# Designing a minibinder against a TrmB domain protein

The target is the transcription regulator TrmB N-terminal domain-containing protein from Nitrososphaerota.

Target sequence: MAVNLSNVEQAIVSELKVSEDEAKAFLAIVKKGKMDAAKLSSALGWNDEQRALTAAKSLVGRGMVIEITATEFESLHPRFAITNRYRRCCEEDGIPFKKNLKVDNIGIVLEKPYEDARTK

Starting binder: MSKAEKLTKKLKKAVLKGNKKKAKKLGRKLKKEVKDPRERARISDDVIDFGLYELDDKESLDILFDIMNSVIEILR

The predicted pose of the binder on its target:
């Protein structure tokens, strides 16, 4: 149950049923702030803008990231983003949405990196 | 206090009282008042943070999330 920065990527993939690409992209946007596909690709070491764009667009569809312009993406506050996705997961599984401590901890752990990125 | 700030406070109160119709109406007013996506996100983050700390029931949280996702035009 202990979620920390070193394992948060795996927790996002497992608890929120997103791909590794999506989890990596989300974390990069949280930690580095506003991103376009080129910057995101570079930050992730992918050398593939389309792969980054696909992941970012998917995150928008999952309610975790917003499009600021047609080409730029920014994370919602982590607790909002994480809970948005969790609500959708519960709906898809046919279970009632309830607060979940492990899922909540994902959002809490990401608050500091998110806030730090906005002050730069 | 700006119109957006007044609408936000009224929205929080409506949700606390369980007045779903008023909360939805206030969300629509907020969406008309605020057009900048970053400001919409900031307001929605504030309101959702309020809801996560103040609301215990899933129905009220679901309503609030639906309203704020509509304000930011996400998950439509």
């Amino acid at each position: 149950m202990a979620v920390n920065l070193s394992n948060v990527e795996q927790a996002i993939v497992s608890e929120l049923k997103v791909s590794e690409d999506e989890a990596k992209a989300f974390l990069a946007i949280v930690k580095k702030g506003k991103m376009d596909a080129a910057k995101l690709s570079s930050a992730l070491g992918w050398n593939d803008e389309q792969r980054a764009l696909t992941a970012a667009k998917s995150l928008v569809g999952r309610g975790m990231v917003i499009e600021i312009t047609a080409t730029e993406f920014e994370s919602l506050h982590p607790r909002f983003a994480i809970t948005n996705r969790y609500r959708r997961c519960c709906e898809e599984d046919g279970i009632p949405f309830k607060k979940n401590l492990k899922v909540d901890n994902i959002g809490i752990v990401l608050e500091k990196p998110y806030e730090d990125a906005r002050t730069k | 206090m700006s119109k957006a700030e007044k609408l936000t406070k009224k929205l929080k109160k409506a949700v606390l009282k369980g007045n779903k119709k008023k909360a939805k109406k206030l969300g629509r007013k907020l969406k008309k008042e605020v057009k900048d996506p970053r400001e919409r996100a900031r307001i929605s983050d504030d309101v959702i943070d309020f809801g996560l700390y103040e609301l215990d029931d899933k129905e009220s949280l679901d309503i609030l999330f639906d309203i704020m996702n509509s304000v930011i035009e996400i998950l439509r």

Every structure and effect on binding described here is computed, so treat each as a plausible estimate and not as a measurement.

## Helices 3 and 4 of the binder

Round 1. The starting binder is the first parent sequence, meaning the best design so far. What does D45S/L52D do to its helix 3?

Result: Predicted affinity falls, and the edits are dropped. Binder D45 lies against target H77 and hydrogen bonds to its backbone, whereas S45 only grazes target I66. Binder L52 rests on target R79, but D52 finds no lasting partner despite its opposite charge. The binder also shifts, and neither edit can be blamed alone.

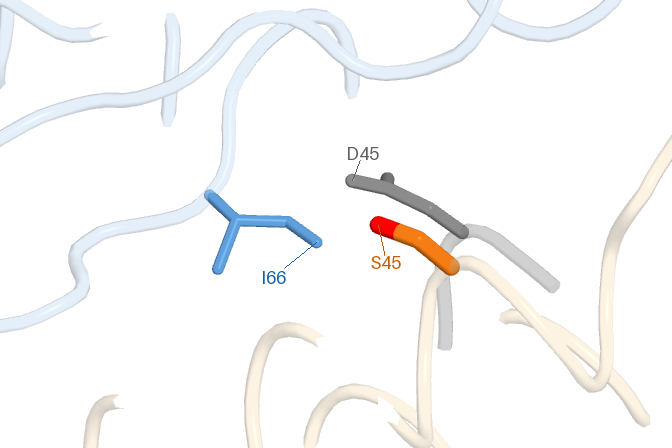
D45S near target I66, with the old binder laid onto the new pose, the old side chain gray, the new one orange and target residues blue. In every panel, a dashed line is a polar contact in that particular model; only those that persist from model to model count as bonds in the text.

Round 2. What follows from K58D, a charge reversal on helix 4?

Result: Predicted affinity rises sharply, and K58D enters the parent sequence. Binder K58 leans on target P96 and F97, while D58 lies against target K98 and hydrogen bonds to the backbone of K99. An acid probably suits this lysine-bearing loop better than another positive charge does. Binder L61 and D62 also gain contacts with the loop, although binder R38 loses its salt bridge to target E74.

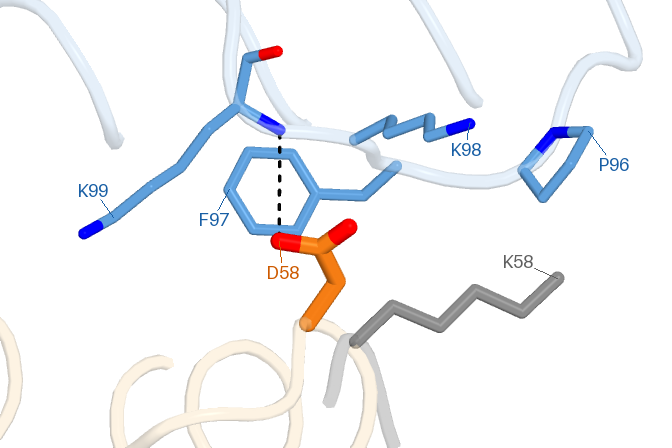
K58D beside target P96, F97, K98 and K99.

Round 3. How does the binder respond to S44W/D62L, which makes both positions more hydrophobic?

Result: The calculation strongly disfavors the pair. Binder S44 touches target F80, while W44 meets target I66 and L76. Binder D62 forms a salt bridge with target R87 and touches F97, but L62 holds neither. The pose moves, and binder D45 lets go of target H77. The lost polar bonds may outweigh the new packing.

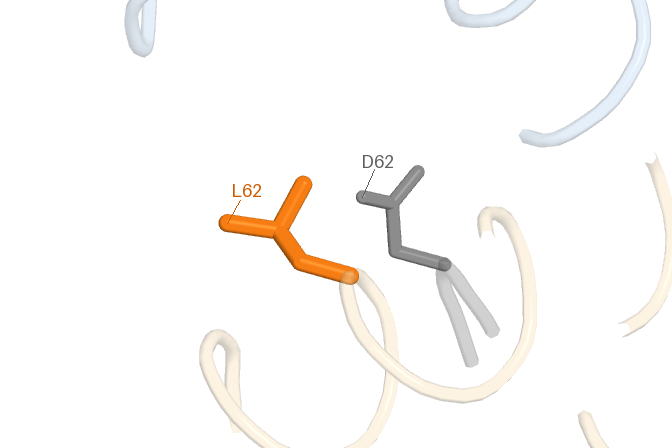
D62L with the old binder laid onto the new pose and no target residue near enough to draw.

## The surface around target F80

Round 4. What happens with R38F/F65E, which adds a ring to helix 3 and takes one from helix 4?

Result: Predicted affinity falls steeply, and the binder can no longer be placed reliably. In the parent sequence, R38 sits near the like charge of target K34, and binder F65 nestles among target F80, T83, N84 and R87. Burying a carboxylate in place of that ring is probably costly, though R38F may contribute.

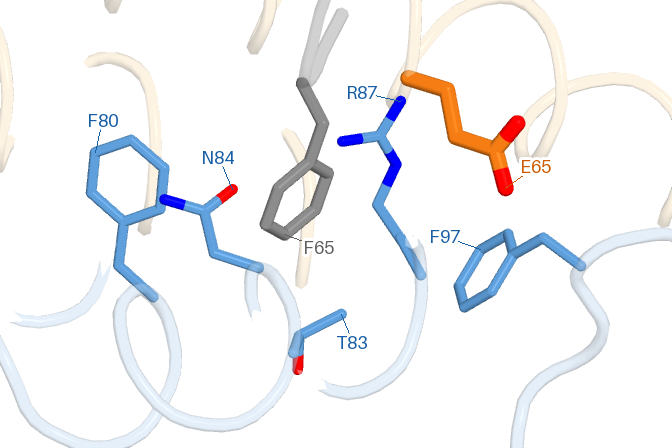
F65E laid onto the earlier pose, among target F80, T83, N84, R87 and F97.

Round 5. Does helix 4 do better or worse with L61K/I72Y?

Result: Much worse by the calculation, which settles on no trustworthy arrangement. Before the edits, binder L61 touches target F97 and K99, and binder I72 sits on target L76 and F80. A lysine might be repelled by the target's basic loop and a tyrosine might crowd the hydrophobic patch, but both ideas rest on the old contacts alone.

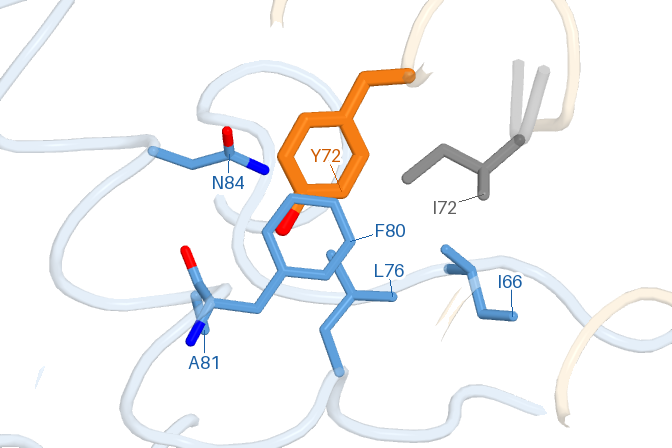
I72Y laid onto the earlier pose, near target I66, L76, F80, A81 and N84.

Round 6. What is the effect of I48D/I72K, which puts opposite charges on the two helices?

Result: This variant is heavily disfavored by the calculation, and its placement is uncertain. Both binder isoleucines lie against target F80 in the parent sequence. Charged groups must shed water to occupy such a site, which likely makes them poor substitutes.

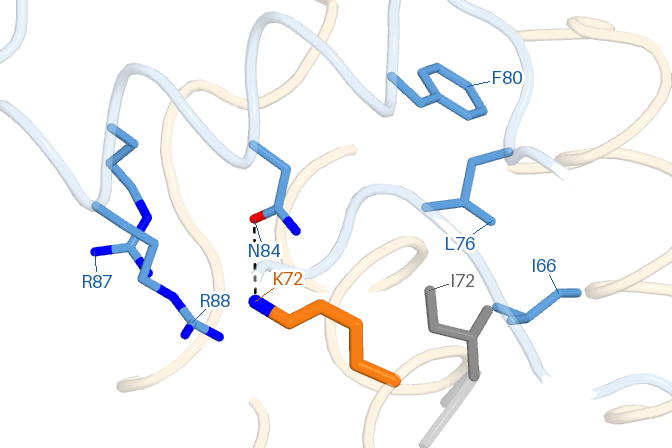
I72K with target I66, L76, F80, N84, R87 and R88.

## Charged side chains along the interface

Round 7. What comes of reversing two charges on helix 3 with R38D/D49K?

Result: Predicted affinity rises, and both edits join K58D in the parent sequence. Where binder R38 faces target K34 with a like charge, D38 forms a salt bridge, though it sits near the acidic target E74. Binder D49 has no steady partner, whereas K49 lies on target H77 and pairs with E115. The pose adjusts, moving binder D45 from target H77 to Y114. Better charge matching is a plausible cause, but the credit cannot be divided.

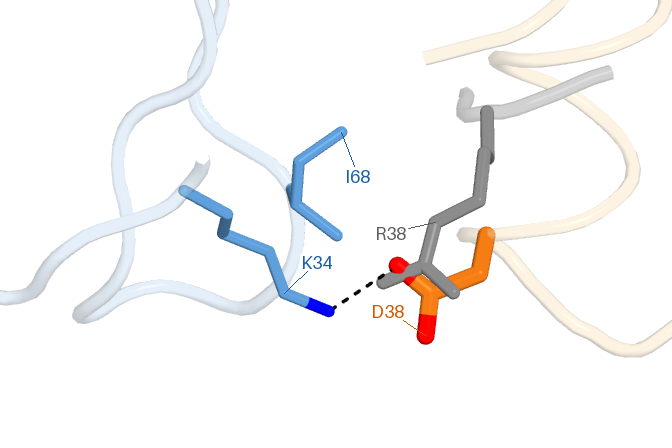
R38D beside target K34 and I68.

Round 8. How does L52M/D62S compare with this parent sequence?

Result: There is a large fall in predicted affinity. Binder M52 keeps the leucine's contact with target R79 and also reaches F80. Binder S62 hydrogen bonds to target R87, but lacks the aspartate's salt bridge and its contact with target F97. Together with round 3, this suggests that the charge at binder position 62 matters, although neither round isolates it.

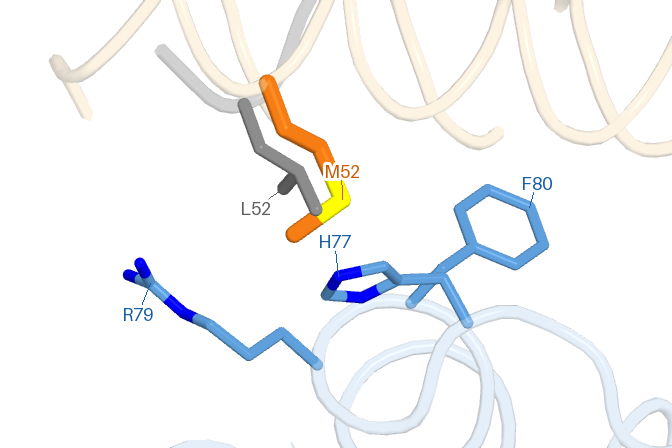
L52M beside target H77, R79 and F80.

Round 9. What if two aspartates become aromatic, as in D45W/D56Y?

Result: The calculation disfavors this by a wide margin. Binder W45 retains a hydrogen bond to target Y114 and settles against L76 and H77. In the binder's loop, D56 has a backbone hydrogen bond with target K99, which Y56 merely brushes. Removing an acid near the target's lysines may cost more than the tryptophan returns.

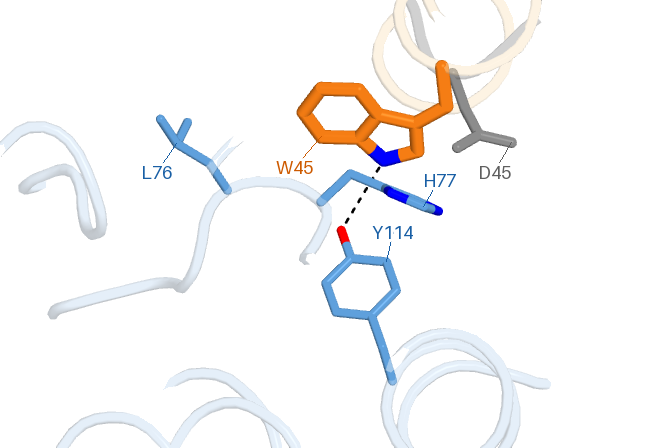
D45W with target L76, H77 and Y114, the old binder laid onto the new pose.

## The target's K99 loop and Y114

Round 10. How do the larger side chains of L61Y/F65W fare on helix 4?

Result: Predicted affinity falls a long way. Binder L61 touches target K99, and Y61 adds target T83, F97 and a hydrogen bond to D104. Binder W65 gains a hydrogen bond to the backbone of target F80 but gives up the phenylalanine's contact with R87. Meanwhile, binder D56 trades its backbone bond with target K99 for a salt bridge, and binder D58 loses its hold on the loop. The added bulk may displace interactions worth more than those it creates.

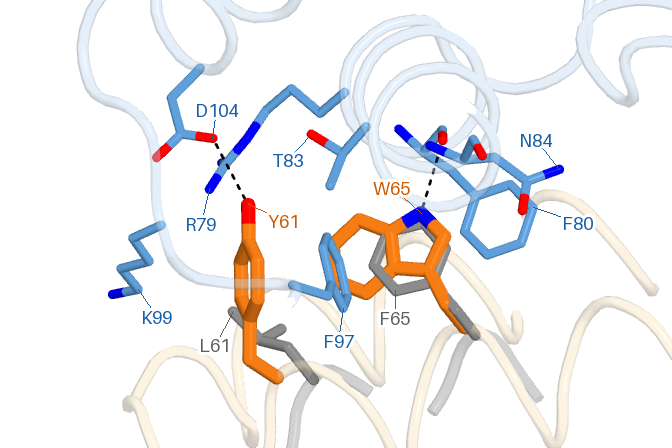
L61Y/F65W among target R79, F80, T83, N84, F97, K99 and D104.

Round 11. What does the single edit D58P do?

Result: Proline is disfavored by the calculation. Binder D58 lies against target K98 and bonds to the backbone of K99, while P58 only skims target F97. Binder D56 loses its backbone bond with target K99 too. Like the lysine before it, proline has no side-chain hydrogen bond acceptor, which may explain why aspartate outranks both.

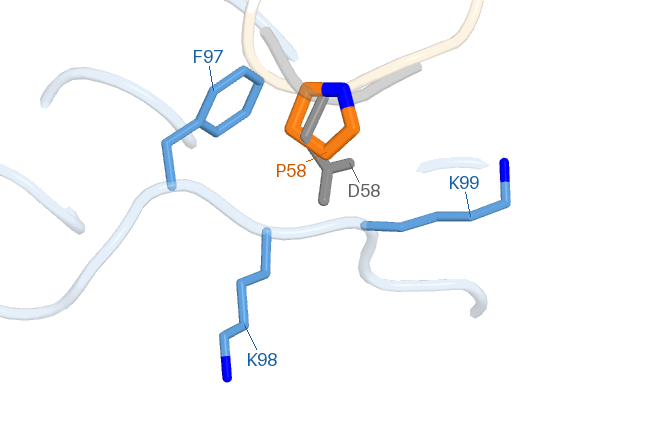
D58P near target F97, K98 and K99.

Round 12. Does D45S matter when made on its own?

Result: It does, and predicted affinity falls. Binder S45 still hydrogen bonds to target Y114 but no longer rests against it as D45 does. The edit also removes a like-charge pairing with target E115, a relief that apparently fails to make up for the reduced packing.

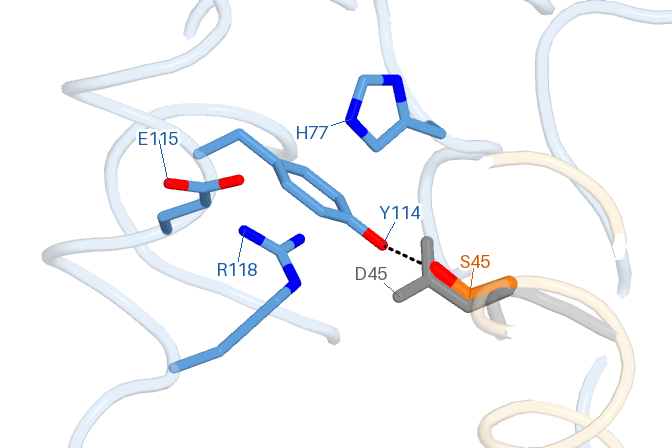
D45S with target H77, Y114, E115 and R118.

## The central patch and the strands beside it

Round 13. What happens when F65N/N69Q places two amides a helical turn apart?

Result: Predicted affinity falls drastically, and no dependable pose emerges. In the parent sequence, F65 contacts target F80, T83, N84 and R87, while binder N69 hydrogen bonds to target N84. Asparagine is probably too small and polar to stand in for the ring, and the longer glutamine may misalign the neighbouring bond.

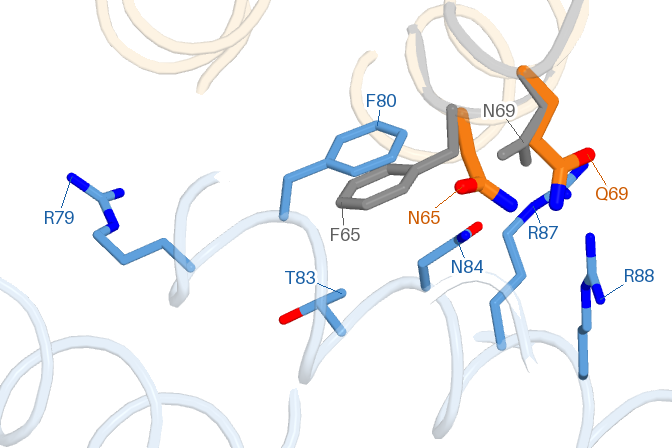
F65N/N69Q laid onto the earlier pose, with target R79, F80, T83, N84, R87 and R88.

Round 14. Neither binder S44 nor L64 has a steady target contact at this stage, so what does S44I/L64F change?

Result: The calculation favors the pair, and both edits pass into the parent sequence. Binder F64 reaches target F80, and binder I44 lightly meets target I66 and L76. Elsewhere, binder D45 gains contact with target R118, and binder R76 gains target I66 while losing a salt bridge to E67. Fuller coverage of target F80 is a reasonable explanation, but L64F is not tested alone.

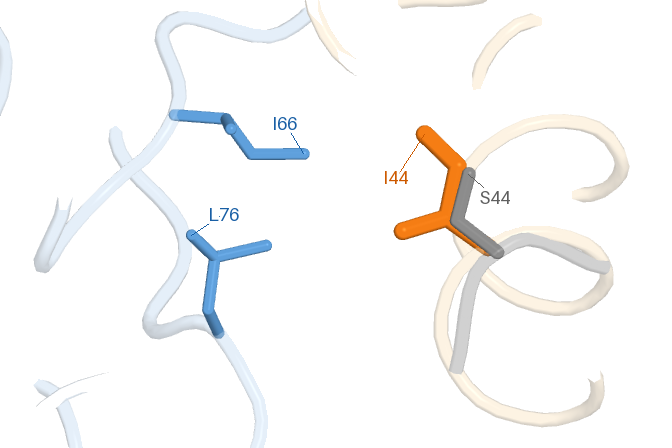
S44I beside target I66 and L76.

Round 15. How does a neutral amide compare with an acid in D38Q?

Result: Predicted affinity is essentially unchanged, so D38 stays. Binder D38 forms a salt bridge with target K34 but lies near the like charge of E74, whereas Q38 hydrogen bonds to both. Giving up an attraction and a repulsion together seems to even out.

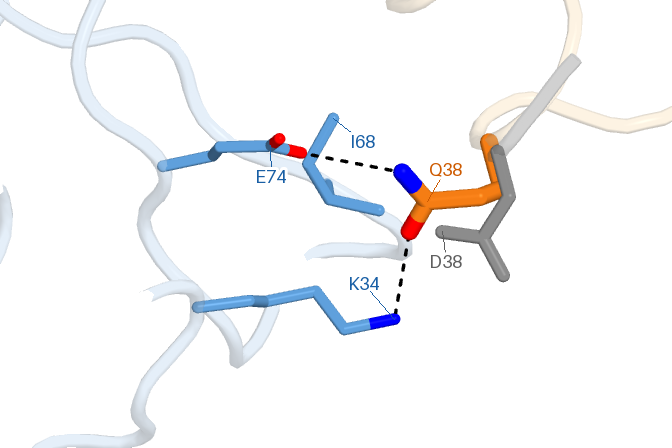
D38Q with target K34, I68 and E74.

Round 16. What do the added hydroxyl and the longer acid of F65Y/D66E bring?

Result: The calculation shows no real preference, and the parent sequence stands. Binder Y65 keeps the phenylalanine's contacts, adding target F97 and a hydrogen bond to the backbone of R79. Binder residue 66 only grazes target R87 as either acid. Keeping the ring appears to preserve the fit, but the contacts do not explain why the additions bring no gain.

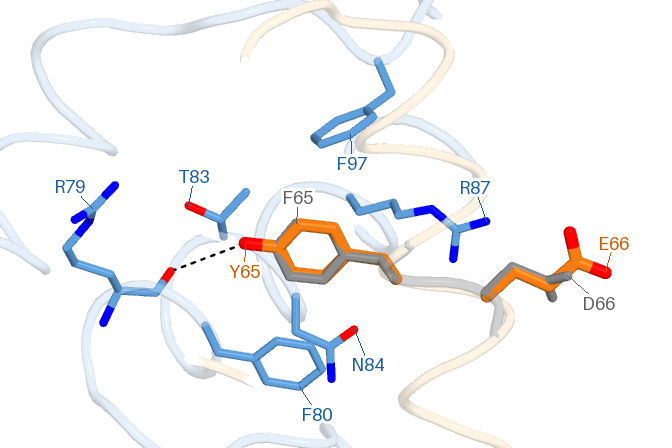
F65Y/D66E among target R79, F80, T83, N84, R87 and F97.

Round 17. Where does F65Q/M68I leave the binder?

Result: Predicted affinity falls, and the edits are not kept. Binder Q65 still touches target F80 and R87 and hydrogen bonds to T83, but lacks the ring's contact with N84. Binder I68 meets target F80 as M68 does, while binder I72 slips off it. Looser packing around that target ring may be responsible.

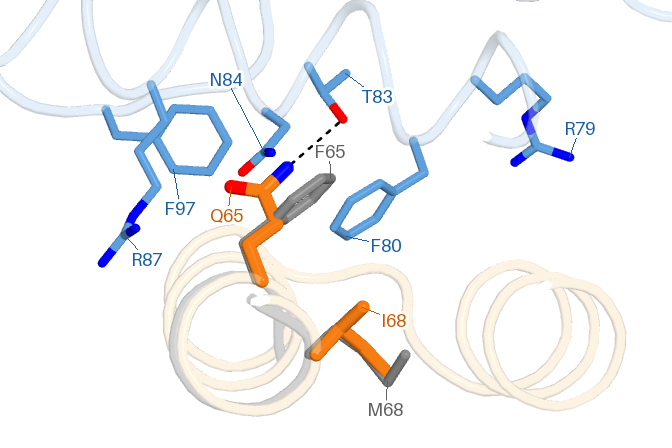
F65Q/M68I among target R79, F80, T83, N84, R87 and F97.

## The whole interface

The best design carries R38D/S44I/D49K/K58D/L64F. Its predicted affinity is far above that of the starting binder, and its interface is modelled with confidence.

Final binder: MSKAEKLTKKLKKAVLKGNKKKAKKLGRKLKKEVKDPDERARIIDDVIKFGLYELDDDESLDIFFDIMNSVIEILR

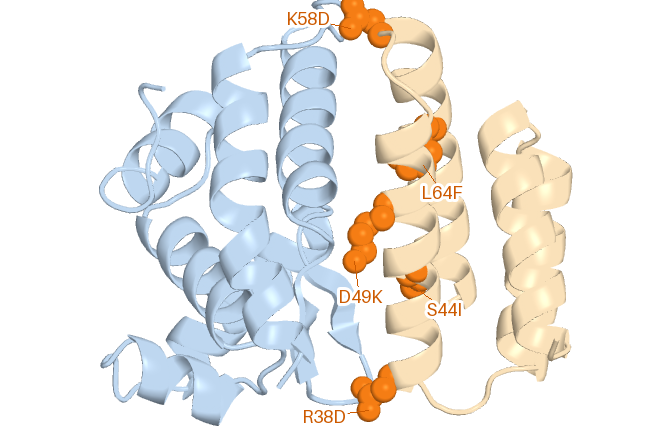
The final complex, with the target pale blue, the binder pale orange and the side chains that differ from the start as orange spheres.

The predictions favor a hydrophobic cluster around target F80, supplied by binder I48, F64, F65, M68 and I72, with binder L52 alongside on target R79. Binder position 65 does best with phenylalanine or tyrosine. Variants with tryptophan, glutamate or an amide there all rank lower, though each carries a second edit.

Around this cluster, the predictions favor polar groups matched to their neighbours. The clearest case is binder D58 at the target's K98 and K99 loop, and a single edit also supports binder D45 against target Y114. Paired edits point to an acid at binder position 62 for target R87 and a lysine at binder position 49 for target E115. Binder position 38 accepts aspartate or glutamine opposite target K34.

The calculations argue against placing charges on target F80, removing the acids that face target R87 and K99, and adding bulk that costs the binder its backbone hydrogen bonds with the target's loop.